Q: The target is acetone carboxylase from Actinomycetes, possibly one domain of it: MADSGPAETRCSRRDCRASATWALVWNNPKVHTPDRRKVWVACDEHREYLTSFLDARGFLREVTPMAEFEG

The starting antibody Fv, numbered sequentially along each chain, is: VH: EVQLLESGGGLVQPGGSLRLSCAASGFTGYIDMMMWVRQAPGKGLEWVSGIYVLLDLIVYADSVKGRFTISRDNSKNTLYLQMNSLRAEDTAVYYCAYELYSLKLKSLSTIWGQGTMVTVSS VL: DIQMTQSPSTLSASVGDRVTITCRASQSVSIYLAWYQQKPGKAPKLLIYKASTLQSGVPSRFSGSGSGTEFTLTISSLQPDDFATYYCQQGILDFTFGQGTKVEIK

A: Every structure and outcome here is a computed prediction, with no experiment to confirm it.

Q: Tell me whether heavy-chain I31T/light-chain G91L affects how the antibody binds the target.

A: It seems to: predicted binding improves greatly, and this variant becomes the running best. Heavy-chain position 31, in CDR-H1, only grazes target Y49 before and after. Light-chain L91, in CDR-L3, brushes target A56 as well as R57, which the glycine already skims.

The larger shifts lie elsewhere. Heavy-chain Y30 gains packing on target H46, heavy-chain L108 meets target S52, and heavy-chain D32 trades its salt bridge with target R57 for one with R13. Heavy-chain L103 and K106 stop packing on target Y49 and E48, respectively. The interface may be settling differently, but neither replacement can take the credit alone.

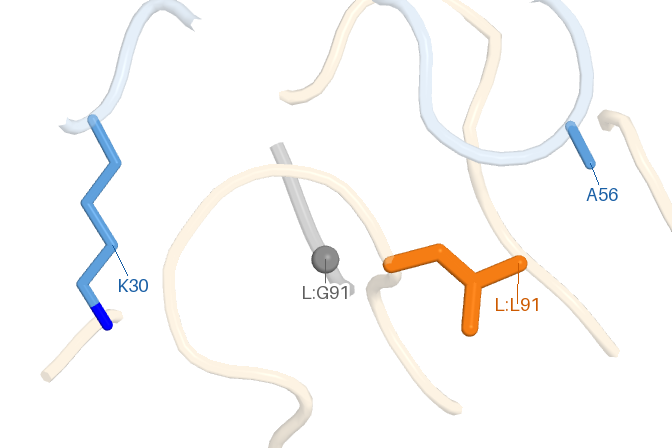
Light-chain G91L is shown with target K30 and A56, with the old side chain gray, the new one orange and target residues blue. In every panel, a dashed line is a polar contact in that particular model; the text counts only contacts that most of the models share.

Q: Classify the effect of heavy-chain Y30K/light-chain I92L on binding as increased, decreased, or unchanged.

A: Sharply decreased against the running best, in the prediction. Heavy-chain Y30 lies against target R13, H46 and Y49 and hydrogen-bonds to H46. The lysine instead makes a salt bridge with target D15 and a backbone hydrogen bond to R13. Heavy-chain L54 leaves target Y49 and picks up R14, while light-chain position 92 goes from grazing target R57 to packing on A56. The new contacts apparently fail to repay the packing lost around target Y49.

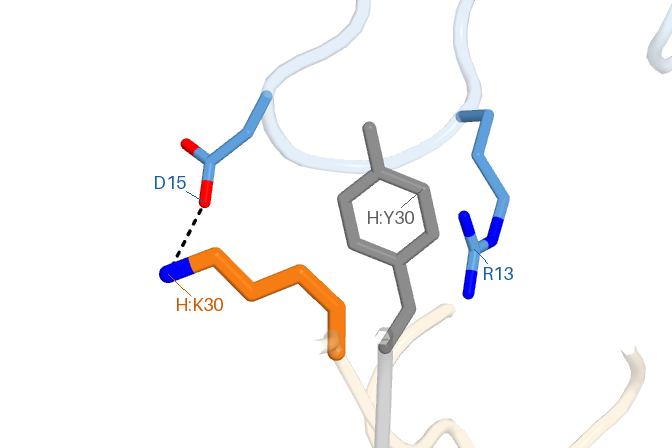
Heavy-chain Y30K is shown with target R13 and D15, the old binder laid onto the new pose.

Q: What happens to binding in the heavy-chain Y30K/S107R variant?

A: It is predicted to go far down. The tyrosine ring is again removed from target R13, H46 and Y49, and arginine replaces a CDR-H3 serine that has no stable target contact. Extra positive charge may suit this arginine-bearing surface poorly, but the variant cannot be placed reliably, so its contacts are unknown.

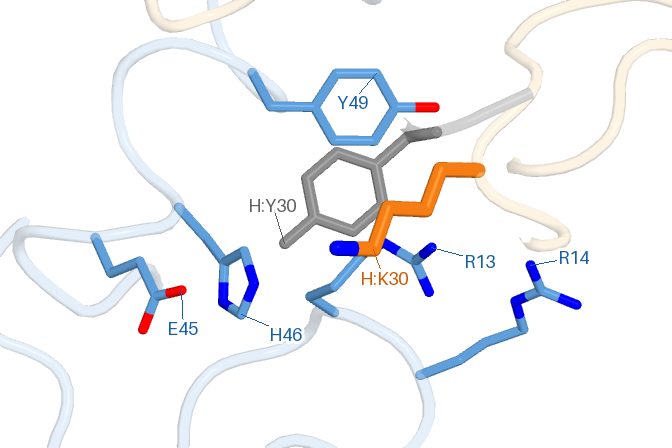
Heavy-chain Y30K is laid onto the earlier design's pose, beside target R13, R14, E45, H46 and Y49.

Q: Does the heavy-chain Y52F/light-chain L93N variant lose affinity for the target?

A: Yes, much of the predicted affinity is lost. In the running best, heavy-chain Y52 in CDR-H2 rests on target R57, and light-chain L93 on target K30. Phenylalanine drops the hydroxyl, while asparagine offers less nonpolar surface to the lysine's carbon chain. No dependable pose emerges to show which matters.

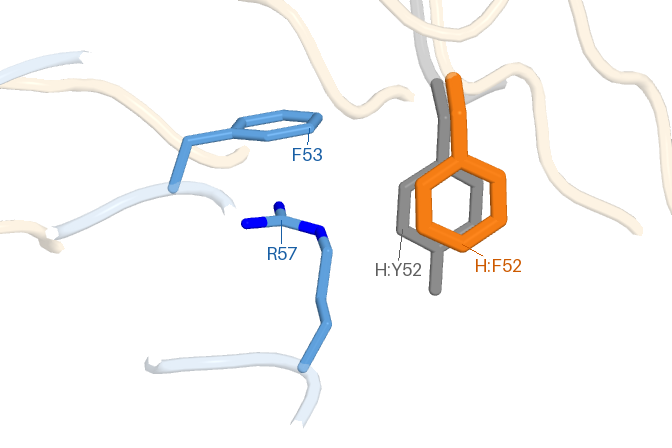
Heavy-chain Y52F is shown with target F53 and R57.

Q: What does heavy-chain D32W/L54F do to the strength of the complex?

A: It greatly weakens the modelled complex. Heavy-chain D32 forms salt bridges with target R13 and R14 and a hydrogen bond to Y49, while heavy-chain L54 fits against target W40, Y49 and F53. Both replacements bring bulky rings to this aromatic patch. Crowding is plausible, though the variant's arrangement is too uncertain to confirm it.

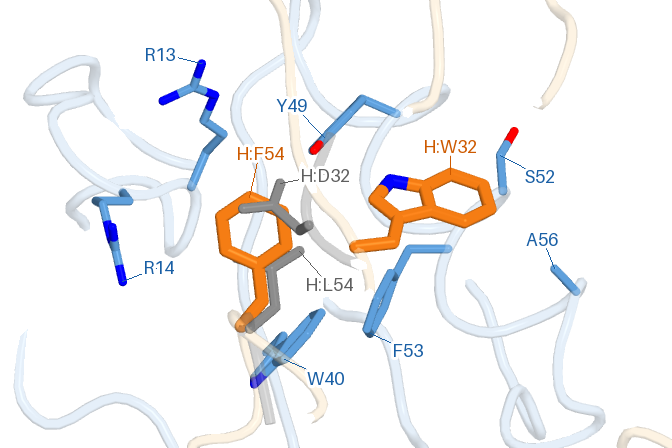
Heavy-chain D32W/L54F is shown with target R13, R14, W40, Y49, S52, F53 and A56.

Q: Tell me whether heavy-chain Y30D/L55G affects binding.

A: It seems to: computed binding weakens severely. Besides removing the ring at heavy-chain position 30, this strips away the CDR-H2 leucine that covers target W26, W40, F53 and F59. Glycine has no side chain to bury against those aromatics and can loosen a loop. Lost hydrophobic packing is a reasonable inference, with no trustworthy pose to check it against.

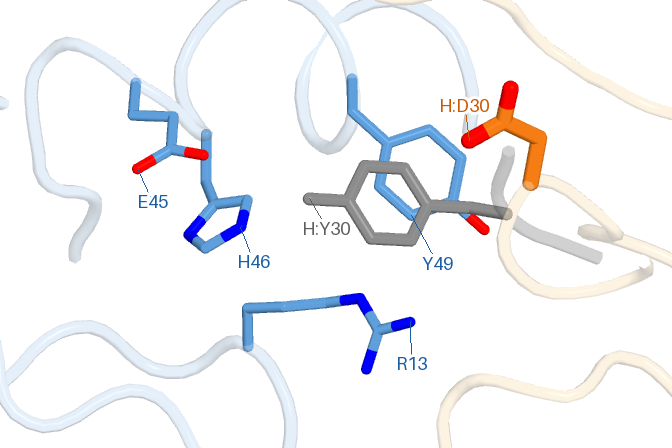
Heavy-chain Y30D is laid onto the earlier design's pose, beside target R13, E45, H46 and Y49.

Q: How would you classify the effect of heavy-chain Y101S/light-chain L93K on binding?

A: As a large predicted decrease. Heavy-chain Y101, in CDR-H3, leans on Y49 and S52 of the target helix, and serine is probably too short to do the same. The light-chain replacement puts a positive charge where leucine touches target K30, which could cause repulsion. The new contacts remain unresolved.

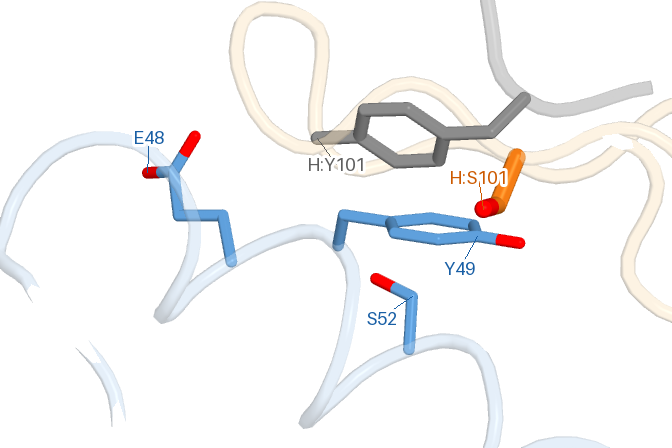
Heavy-chain Y101S is laid onto the earlier design's pose, beside target E48, Y49 and S52.

Q: What happens to binding with heavy-chain T31V/Y52F?

A: It likely falls a long way, according to the prediction. Each replacement removes a hydroxyl while roughly preserving shape. Yet heavy-chain T31 only grazes target Y49, and heavy-chain Y52 touches target R57 without a predicted hydrogen bond. These contacts don't explain so large a loss, and the variant has no reliable pose.

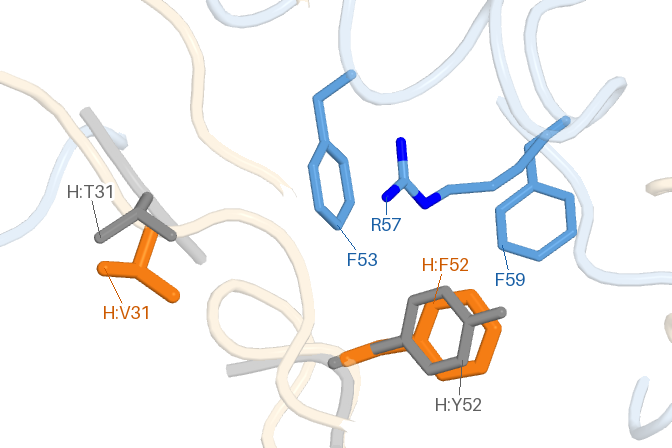
Heavy-chain T31V/Y52F is shown with target F53, R57 and F59.

Q: Does the heavy-chain Y30D/L108R variant lose affinity?

A: Yes, a large loss is predicted. Heavy-chain D30 makes a salt bridge with target R13 but gives up the tyrosine's hold on H46 and Y49. In CDR-H3, where heavy-chain L108 packs on target S52, arginine hydrogen-bonds to S52 and touches A56, but brings its charge close to target R57.

Heavy-chain Y52, L103 and K106 gain packing on target F59, Y49 and E48, respectively, while heavy-chain D32 loses its bridge to target R13 and light-chain Y32 its packing on target R57. Repulsion and the missing ring may outweigh the gains.

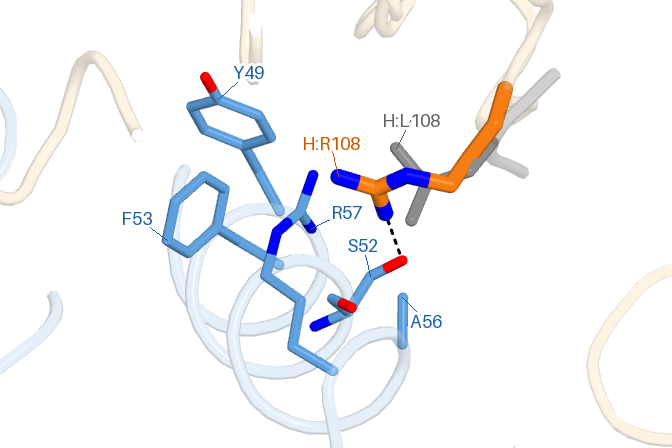
Heavy-chain L108R is shown with target Y49, S52, F53, A56 and R57.

Q: What does heavy-chain Y52I/light-chain D94N do to the strength of the complex?

A: It weakens it markedly in the prediction. Heavy-chain position 52 switches from target R57 to F53, and neutral light-chain N94 loses the aspartate's salt bridge with target K30, leaving it without a lasting contact. Light-chain Y32 gains packing on target D55. Either the lost charge pair or the departure from target R57 could be responsible.

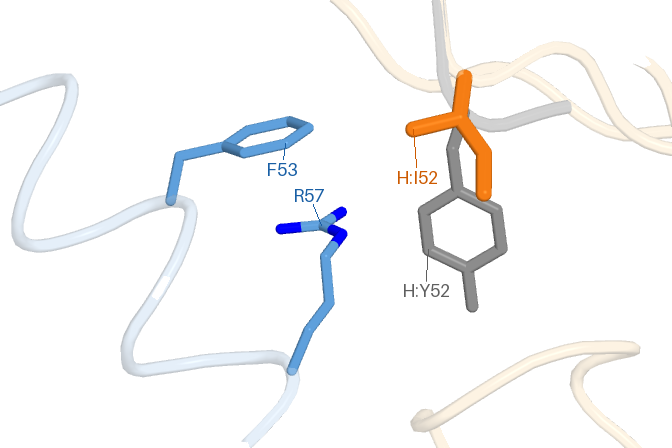
Heavy-chain Y52I is shown with target F53 and R57.

Q: Tell me whether light-chain Y32K/D94Y affects binding.

A: It appears to: binding is expected to be far weaker. Light-chain Y32, in CDR-L1, hydrogen-bonds to target D55 and lies over R57 and G58. Lysine would replace that flat ring with a positive charge near the arginine, and tyrosine at light-chain position 94 cannot keep the salt bridge to target K30. This is inferred from the old contacts, since the new placement is uncertain.

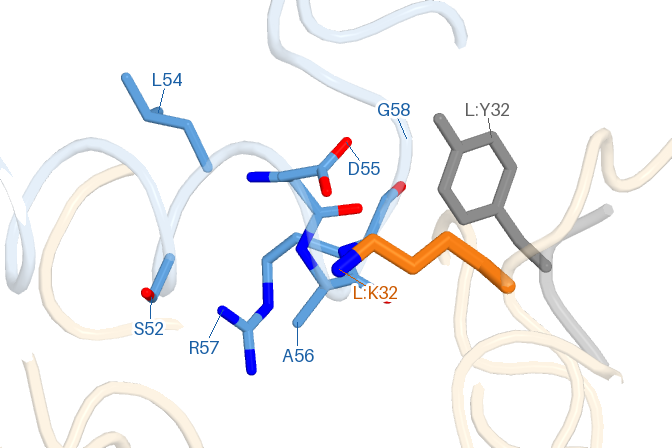
Light-chain Y32K is laid onto the earlier design's pose, beside target S52, L54, D55, A56, R57 and G58.

Q: Is binding increased, decreased, or unchanged with heavy-chain Y30D/T31I?

A: Greatly decreased, as computed, with no convincing pose. Heavy-chain position 31, which only skims target Y49, returns to its starting isoleucine. Because the neighbouring tyrosine is removed from target R13, H46 and Y49 at the same time, this does not show that the threonine drives the earlier gain.

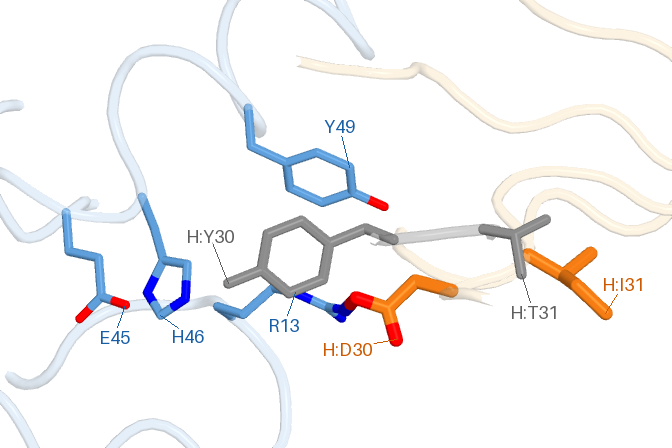
Heavy-chain Y30D/T31I is shown with target R13, E45, H46 and Y49.

Q: What happens to binding in the heavy-chain Y30S/light-chain K50D variant?

A: It is predicted to drop steeply. Serine keeps a hydroxyl but lacks the tyrosine's reach and packing surface. Light-chain K50, in CDR-L2, forms a salt bridge with target D55, so aspartate would set acid against acid. Both could hurt, although where this variant sits is unclear.

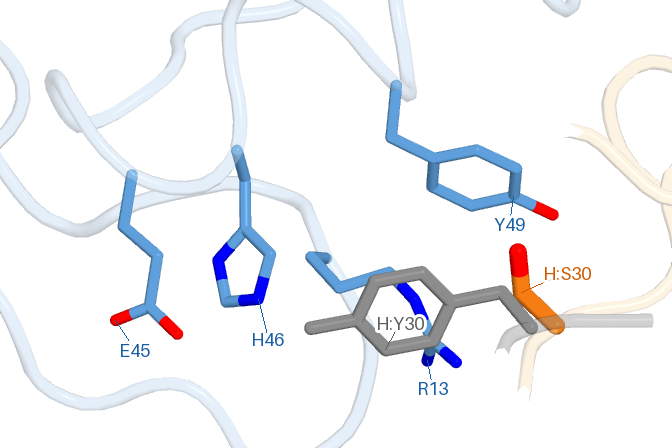
Heavy-chain Y30S is laid onto the earlier design's pose, beside target R13, E45, H46 and Y49.

Q: Does the heavy-chain D32E/L103E variant lose affinity?

A: Yes, modelled affinity falls heavily. Glutamate keeps the charge of heavy-chain D32, but its extra length may upset the fit with target R13, R14 and Y49. Heavy-chain L103 has no consistent contact in the running best, though an acid there could approach target E48. Without a credible pose, both ideas are tentative.

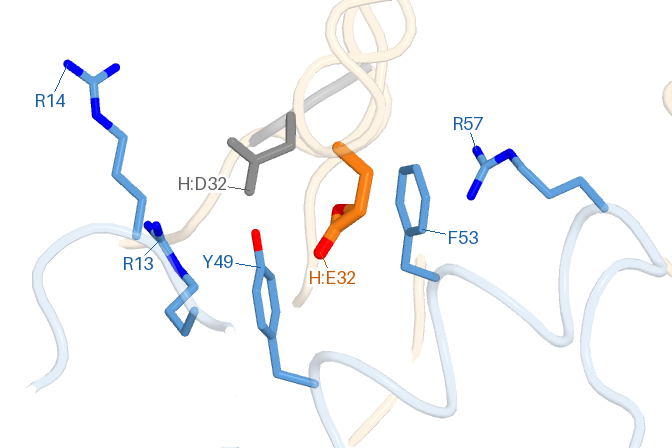
Heavy-chain D32E is shown with target R13, R14, Y49, F53 and R57.

Q: What does heavy-chain D32L/Y52L do to the strength of the complex?

A: It strengthens it in the prediction, and this variant becomes the running best. Heavy-chain L32 gives up the salt bridges to target R13 and R14 and the hydrogen bond to Y49, and packs against Y49 and F53. Heavy-chain L52 keeps contact with target R57 and adds F53 and F59.

Nearby, heavy-chain T31 gains a backbone hydrogen bond to target Y49, heavy-chain Y101 trades target Y49 for packing and a hydrogen bond with E48, and heavy-chain Y30 lets go of target H46. Leucine may cover the aromatic patch better than the bulky tryptophan or charged glutamate at heavy-chain position 32, or the rigid phenylalanine or beta-branched isoleucine at 52. Every one of these comes with another replacement, however, so no individual effect is isolated.

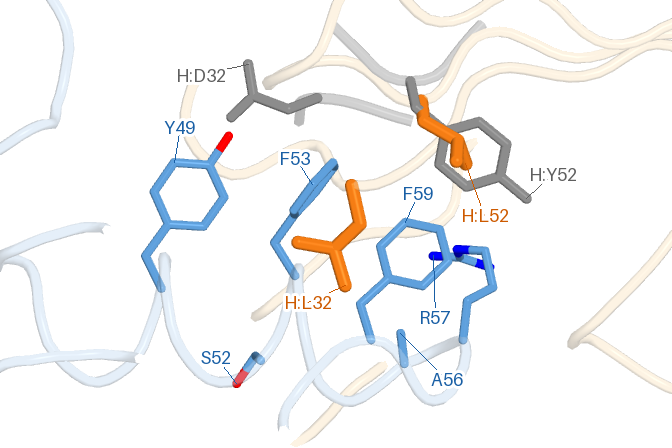
Heavy-chain D32L/Y52L is shown with target Y49, S52, F53, A56, R57 and F59, the old binder laid onto the new pose.

Q: Which design is best overall?

A: The one carrying heavy-chain I31T/D32L/Y52L and light-chain G91L. It is predicted to bind far better than the start, with a confidently modelled interface. Its sequence is: VH: EVQLLESGGGLVQPGGSLRLSCAASGFTGYTLMMMWVRQAPGKGLEWVSGILVLLDLIVYADSVKGRFTISRDNSKNTLYLQMNSLRAEDTAVYYCAYELYSLKLKSLSTIWGQGTMVTVSS VL: DIQMTQSPSTLSASVGDRVTITCRASQSVSIYLAWYQQKPGKAPKLLIYKASTLQSGVPSRFSGSGSGTEFTLTISSLQPDDFATYYCQQLILDFTFGQGTKVEIK

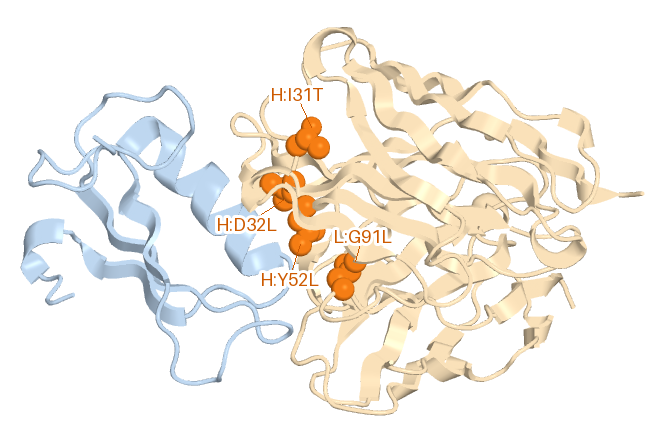
The whole final complex is shown with the target pale blue, the binder pale orange and the side chains that differ from the start as orange spheres.

Q: What does this target want from a binder?

A: The predictions favor medium-sized hydrophobic side chains over target W26, W40, Y49, F53 and F59, supplied by heavy-chain L32, L52, L54 and L55. Tyrosines border that core: heavy-chain Y30 on target Y49, heavy-chain Y101 on target E48 and S52, and light-chain Y32 on target A56, R57 and G58. Complementary charges complete it, with heavy-chain E99 pairing with target R57, heavy-chain K106 with target E48, and light-chain K50 with target D55.

They disfavor swapping those tyrosines for small or charged residues, putting bulky rings or glycine in the leucine core, and placing like charges near target K30, D55 or R57, although each warning rests on paired replacements. On this surface, they suggest that well-fitted packing is worth more than an added salt bridge.